Engineer: The target is an isochorismatase family protein from Filifactor alocis: MKNRIQDAIFLGIDFQERLMQAVYESEKIIKNEMILRELAKYYDVPIMFTEQYPKGLGSTVEVLRQYQTEENTFSKVVFSAYSDIQERVEELHRRTIILSGSETHICVYQTVKDLLKHGYSVMIVSDAVSSRTLENKEIALQQMEKLGATIVSTEMLVFEFLETATSPYFKHFSKLIK

The starting minibinder is: SSEEEEEEFLANMRQLARMVLDANPEELEKRSKEILEVLIEYAKENGFDVGERLRKIAKEVLEELKQ

Predicted starting complex, target first:
């Protein structure tokens, strides 16, 4: 059975310029997204981004562009990202999707429903998602948890990855100490 | 039914148009025209012949946001 590092994909939904100007605590979720992307790089976990109609809502915010490539960025004009990312997710052979982005009650929520319907395990990073109002963010988190998504914080994921037994050096050193 | 699918499609397109115009309050007329063209093409690609209904939706959203 694969652990989280071996089985996860980080998916950032719509961290776009015009949306980040409007969502609750945008600076906080952007900072946490940067932490998540550093975590993904350190542990070689796939990274994906979506952008909703970027002509009208702008590109992904500048500080996050260092983590983007043409191959990991998907534009869409529907709320659920599933149909746009499906082929790439299938090619990666991973079954856990770690979600961040905006808006929690629209694109995040509809993407989570599709992912769960198609048998993926879904984790929502609650301090890296937001909506224009706190009320809509909180309602959406409650609904996604009821649907079977796991709600976590950025720090919970960081410490989970740091303590995982899948580190290539941890197992090696454990054998040497014995 | 296909009528229910069309109504749900149009409701989603209305929400996207509102989202775009809300995000661009200084360019409402220009952005309304731009998103309408995108939505009409997207509708055709998905088998919906709703160009006139989408034009009506764009006007309604634009007027609601000007209030």
């Amino acid at each position: 059975m694969k652990n989280r590092i071996q089985d996860a994909i980080f998916l950032g939904i719509d961290f776009q310029e015009r949306l980040m100007q409007a969502v609750y605590e945008s600076e906080k979720i952007i900072k946490n997204e940067m932490i998540l992307r550093e975590l993904a790089k350190y542990y070689d976990v796939p990274i994906m981004f979506t952008e909703q109609y970027p002509k009208g809502l702008g590109s992904t915010v500048e500080v996050l562009r260092q983590y983007q490539t043409e191959e990991n960025t998907f534009s869409k004009v529907v709320f659920s990202a599933y149909s746009d990312i499906q082929e790439r997710v299938e090619e990666l052979h991973r079954r856990t999707i770690i979600l961040s982005g905006s808006e929690t009650h629209i694109c995040v929520y509809q993407t989570v429903k599709d992912l769960l319907k198609h048998g993926y395990s879904v984790m929502i990073v609650s301090d890296a998602v937001s909506s224009r109002t706190l009320e809509n963010k909180e309602i959406a988190l409650q609904q996604m948890e009821k649907l079977g998504a796991t709600i976590v914080s950025t720090e919970m994921l960081v410490f989970e990855f740091l303590e995982t037994a899948t580190s290539p050096y941890f197992k090696h050193f454990s054998k040497l100490i014995k | 039914s296909s009528e229910e699918e069309e109504e749900e499609f149009l409701a989603n397109m209305r929400q996207l148009a509102r989202m775009v115009l809300d995000a661009n309050p200084e360019e409402l007329e220009k952005r309304s025209k731009e998103i309408l063209e995108v939505l009409i093409e997207y509708a055709k690609e998905n088998g919906f012949d709703v160009g006139e209904r989408l034009r009506k939706i764009a006007k309604e959203v634009l007027e609601e946001l000007k209030q």

Analyst: All structures and binding effects here are model predictions, and experiments might show something different.

Engineer: Imagine the binder with P25→A + V38→T. How does its affinity compare?

Analyst: Predicted affinity is far lower, and the variant has no reliable bound pose. The binder's V38, on its second helix, rests against target Y53, while P25, in the loop between the helices, makes no lasting contact. Threonine may be too polar beside that ring, or the loop may need proline's rigidity.

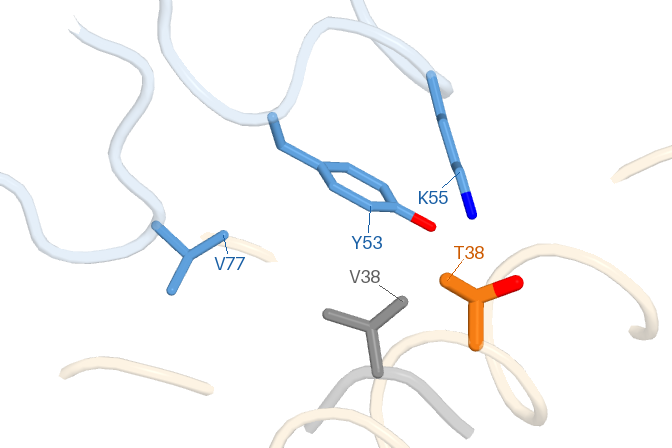
V38→T near target Y53, K55 and V77, with the old side chain in gray, the new one in orange and target residues in blue. Each close-up shows one of several predicted models, with close polar atoms joined by dashes; the text counts only contacts that most of the models share.

Engineer: Would A23→L + E26→D make a stronger or weaker binder?

Analyst: Stronger, by prediction, so this becomes the baseline. A23, at the end of the first helix, touches target R18 and makes a backbone hydrogen bond to it. Leucine instead reaches target L19 and L57, a good hydrophobic match. Loop position 26 has no steady contact either way, so leucine is the likelier cause, though the pair isn't separated.

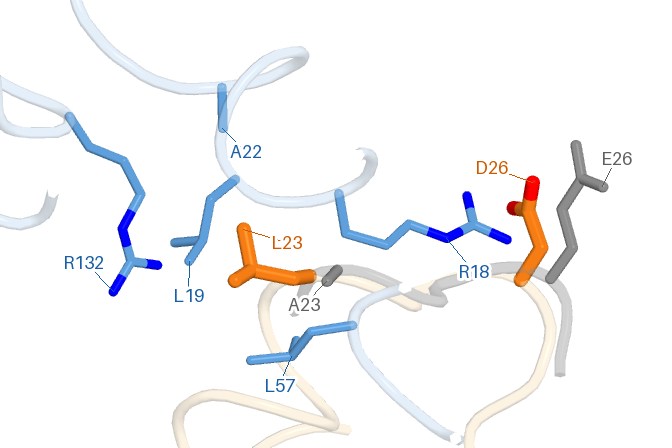
A23→L + E26→D, with target R18, L19, A22, L57 and R132.

Engineer: Does L39→M + V50→S retain, exceed or fall short of that baseline's binding?

Analyst: It retains about the same predicted binding, and neither substitution is kept. Position 39 on the second helix and loop position 50 lack steady target contacts before and after, which probably explains the tolerance.

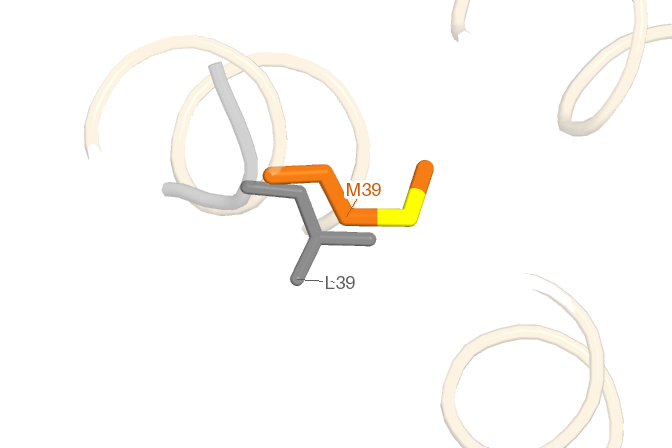
L39→M, with no target residue close enough to draw.

Engineer: What happens to affinity with only M19→D?

Analyst: Predicted affinity drops. The binder's M19, on the first helix, lies against target F79 and I106. Aspartate gives up that packing and forms a salt bridge with target R132, but it also sits near the negative E103. Binder L16 loses F79 too. The salt bridge apparently can't repay the repulsion and lost hydrophobic contact.

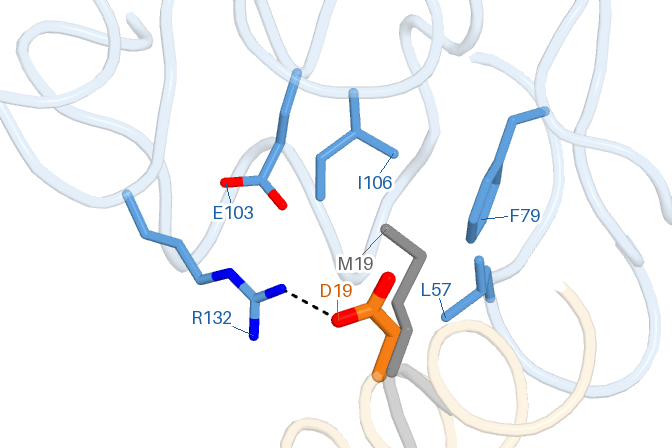
M19→D among target L57, F79, E103, I106 and R132.

Engineer: Is L23→G + E27→I stronger or weaker?

Analyst: Much weaker in the model, with no dependable placement on the target. Glycine removes the side chain that meets target L19 and L57, and it may loosen the helix end. That is a plausible cause, but the change at E27, a loop residue without steady contact, could contribute.

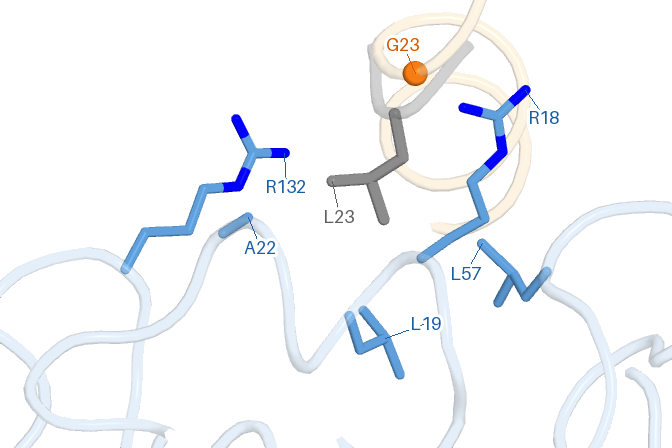
L23→G near target R18, L19, A22, L57 and R132.

Engineer: Where does V38→F stand against the baseline?

Analyst: It exceeds it in predicted binding and becomes the new baseline. Valine touches only target Y53, whereas phenylalanine spans Y53 and V77. Binder M19 also picks up target L57, although binder L16 loses F79 and binder Y42 loses V78. The larger aromatic side chain seems to fill this hydrophobic site better.

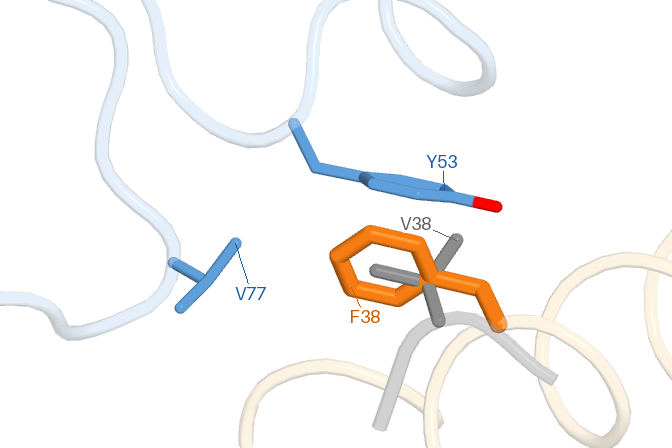
V38→F beside target Y53 and V77.

Engineer: Suppose the only difference is I35→Y. How does affinity compare?

Analyst: It is predicted to be far lower. Both isoleucine and tyrosine at this second-helix position pack against target Y53, so the contacts don't explain the loss. The bulkier, hydroxyl-bearing ring may simply fit poorly.

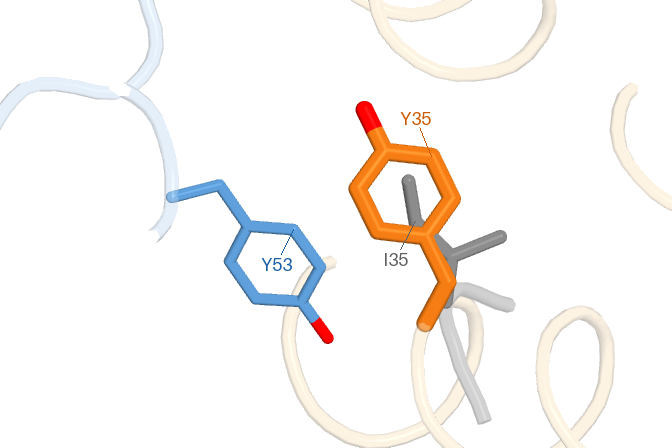
I35→Y beside target Y53.

Engineer: Would you call E27→Y + F38→L stronger or weaker?

Analyst: Far weaker, as modelled, and no pose is convincing. E27 only grazes target R18, while F38 bridges Y53 and V77. Leucine is hydrophobic but lacks the broad ring, which may matter, though the new loop tyrosine could also be responsible.

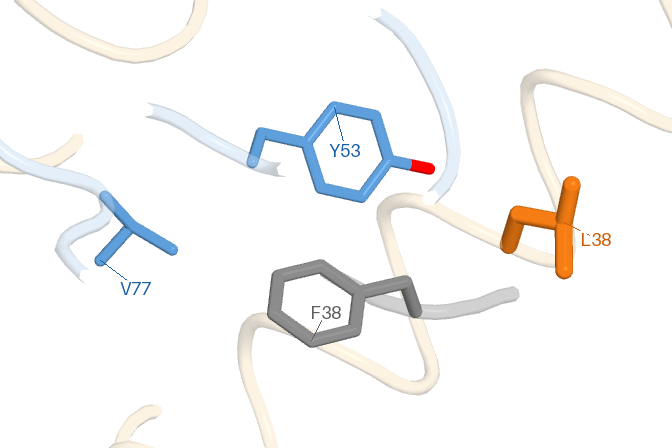
F38→L beside target Y53 and V77.

Engineer: Does L23→I + F38→M match, beat or trail the baseline?

Analyst: It trails far behind in predicted binding. Isoleucine keeps leucine's contacts with target L19, L57 and R132 and adds R18, and methionine still meets Y53 and V77. Elsewhere, binder L16 regains F79, but binder M19 loses I106, and binder N24 loses its hydrogen bonds to target R18 and the G56 backbone. The altered shapes may shift how the binder sits, with neither singled out.

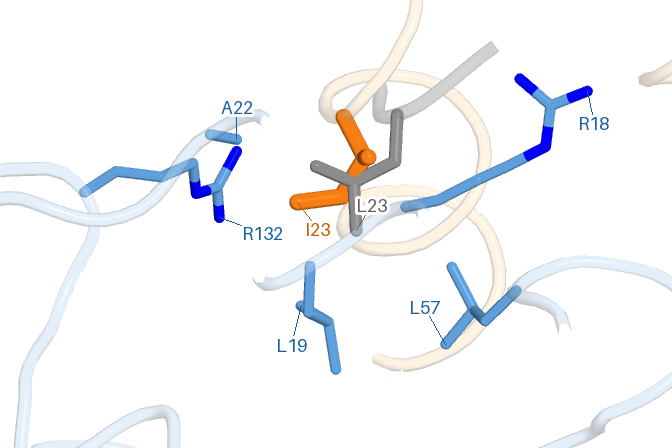
L23→I near target R18, L19, A22, L57 and R132.

Engineer: How does affinity respond to L16→I + I35→V?

Analyst: The predicted affinity falls sharply. L16, on the first helix, touches target Q52, Y53 and V77, while isoleucine touches V77 and F79. The shorter valine at 35 still reaches Y53. Binder M19 loses I106, binder V20 loses L57, and binder R31 loses its hydrogen bond to the target K55 backbone. Together, these conservative changes seem to disturb the fit around Y53.

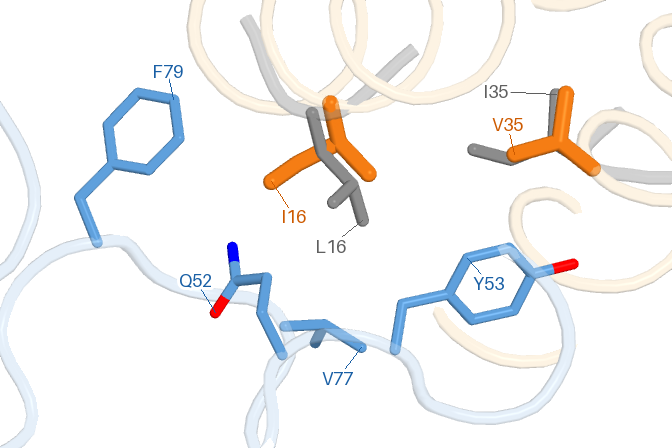
L16→I + I35→V, with target Q52, Y53, V77 and F79.

Engineer: Stronger or weaker with V20→Y + L23→E?

Analyst: Much weaker by prediction, with no trustworthy bound arrangement. V20, on the first helix, nestles against target Y53 and L57, and L23 covers target L19, L57 and R132. Tyrosine could crowd the first site, and glutamate brings charge to a largely hydrophobic patch. Either might be enough.

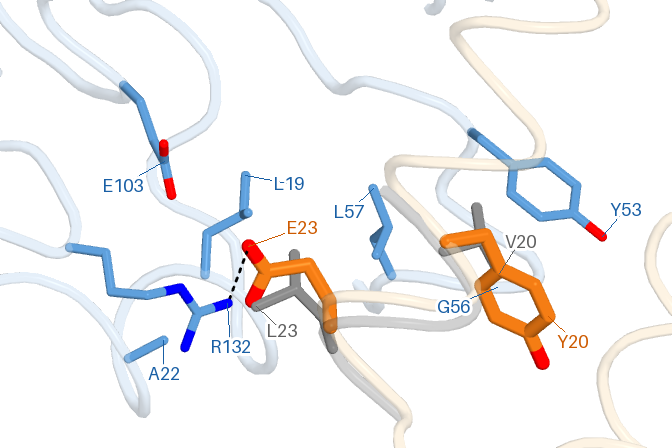
V20→Y + L23→E, with target L19, A22, Y53, G56, L57, E103 and R132.

Engineer: Does L23→M + Y42→F retain, exceed or fall short of baseline binding?

Analyst: It falls far short in the prediction. Methionine keeps leucine's partners and adds target A22. Phenylalanine, on the second helix, touches target V77 just as tyrosine does. Binder R31 loses its hydrogen bond to the K55 backbone, but the contacts otherwise say little about so large a drop.

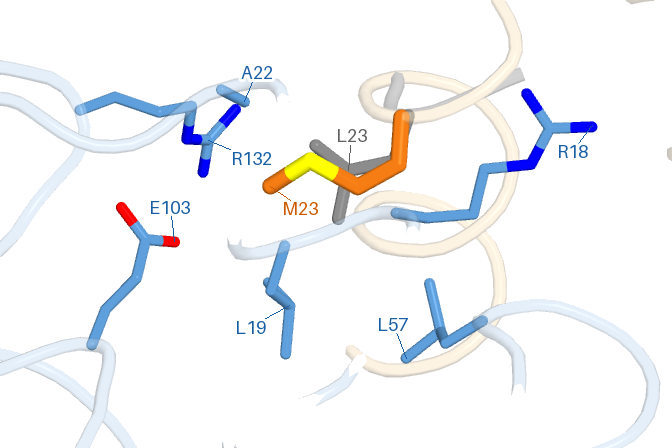
L23→M near target R18, L19, A22, L57, E103 and R132.

Engineer: Picture M13→E + R31→I. What is the effect on affinity?

Analyst: Computed affinity is far lower. M13, on the first helix, just brushes target V77, and glutamate makes no steady contact. R31, on the second helix, hydrogen-bonds to the target K55 backbone despite lying near the positive R18. Isoleucine removes both the repulsion and the bond. Target L57 slips from binder M19, while binder V20 gains G56. The lost bond may matter, but both substitutions remain suspects.

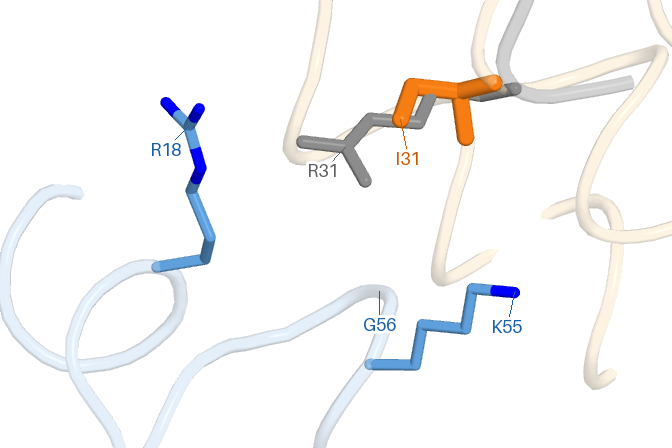
R31→I near target R18, K55 and G56.

Engineer: Is L39→M alone stronger or weaker?

Analyst: Neither; predicted binding is comparable, and the baseline stays. Position 39 again has no steady contact with either side chain. Binder V20 loses its contact with target L57, at no evident cost.

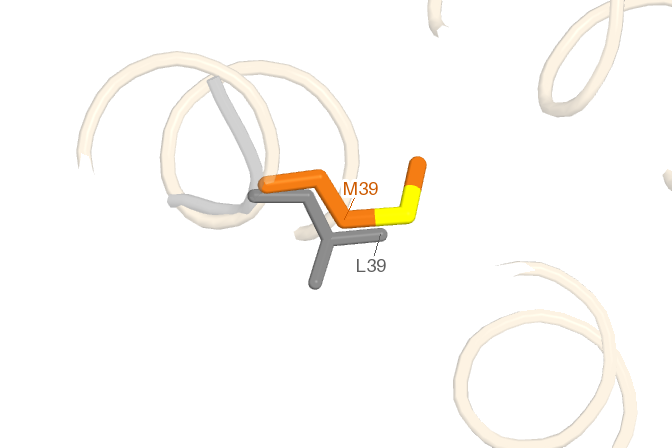
L39→M, with no target residue within drawing range.

Engineer: And where does M13→R + L39→M stand?

Analyst: It exceeds the baseline's predicted binding, and both substitutions are carried forward. Where M13 hardly reaches target V77, arginine hydrogen-bonds to that residue's backbone. Its long side chain ends in hydrogen-bond donors, well suited to a backbone carbonyl. M39 still makes no steady contact and is neutral on its own, so arginine probably supplies the gain.

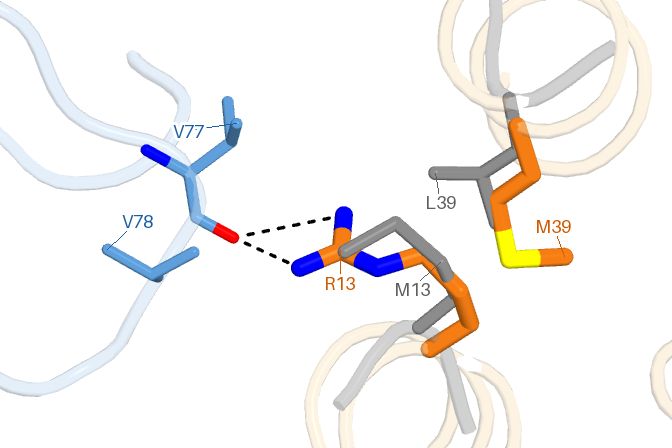
M13→R + L39→M, with target V77 and V78.

Engineer: From that baseline, how does affinity compare with I35→Y + N46→Q?

Analyst: It is expected to be far lower, and the model finds no reliable pose. I35 packs against target Y53, while N46, later in the same helix, has no steady contact. Given its earlier result, tyrosine is the main suspect.

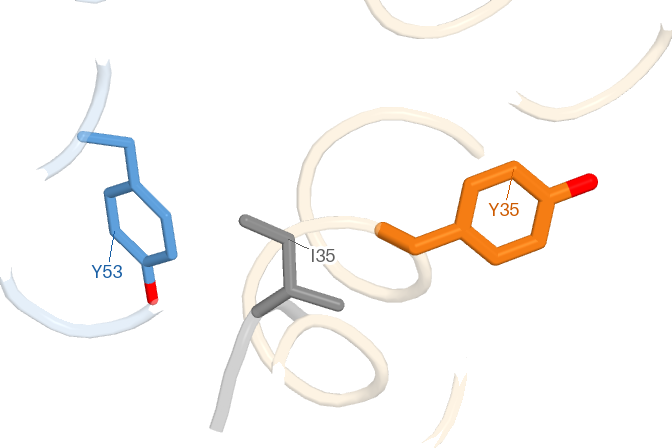
I35→Y beside target Y53, with the variant laid onto the earlier design's pose.

Engineer: Is I35→Y by itself stronger or weaker on this baseline?

Analyst: Far weaker, as predicted, again without a credible pose. Tyrosine is therefore enough to cause a large loss without N46→Q. The space beside target Y53 seems to suit compact isoleucine much better than a ring.

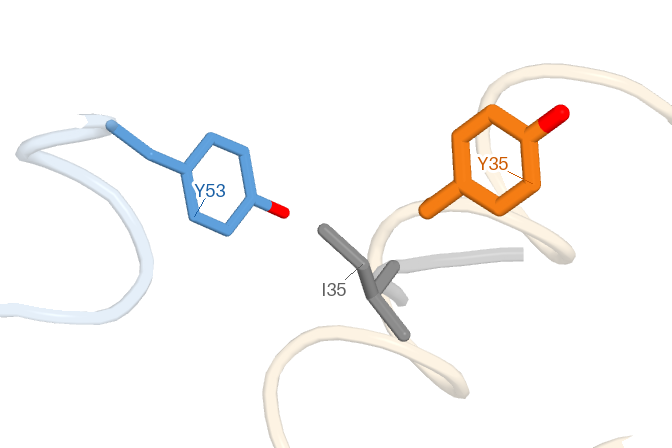
I35→Y alone beside target Y53, with the variant overlaid on the earlier design's pose.

Engineer: Which design is best overall?

Analyst: The one carrying M13→R + A23→L + E26→D + V38→F + L39→M. It is predicted to bind far better than the start, with a confidently modelled interface.

Its sequence is: SSEEEEEEFLANRRQLARMVLDLNPDELEKRSKEILEFMIEYAKENGFDVGERLRKIAKEVLEELKQ

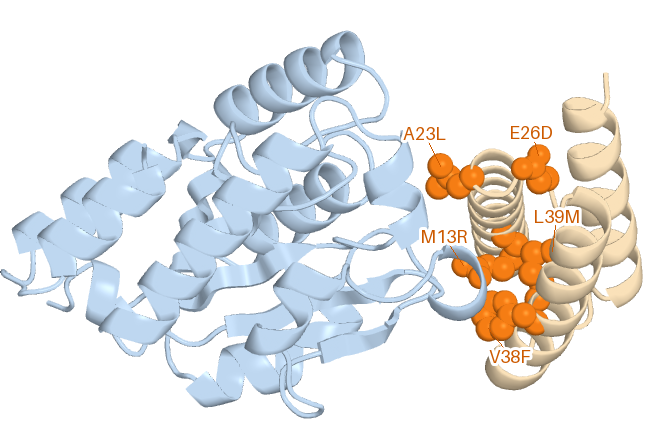
The whole final complex, with the target in pale blue, the binder in pale orange and side chains that differ from the start as orange spheres.

Engineer: What does this target want from a binder?

Analyst: The predictions favor closely fitted hydrophobic side chains from both helices. Binder L16, V20, I35 and F38 surround target Y53, with an aromatic ring preferred at 38, where it also reaches V77 alongside binder Y42. Binder M19 covers target L57, F79 and I106, and binder L23 meets target L19 and L57.

Polar contacts complete the modelled interface. Binder R13, N24 and R31 hydrogen-bond to the backbones of target V77, G56 and K55, respectively. Binder N24 also bonds to target R18, and binder D22 forms a salt bridge with target R132.

The clearest things to avoid are aspartate at binder position 19 and tyrosine at 35. Replacing L16, V20, L23, R31, F38 or Y42 is also disfavored, even with similar residues, though that evidence comes from paired substitutions. Positions 39 and 50 appear tolerant. Where the binder touches this target, the predictions favor the right shape as well as the right chemistry.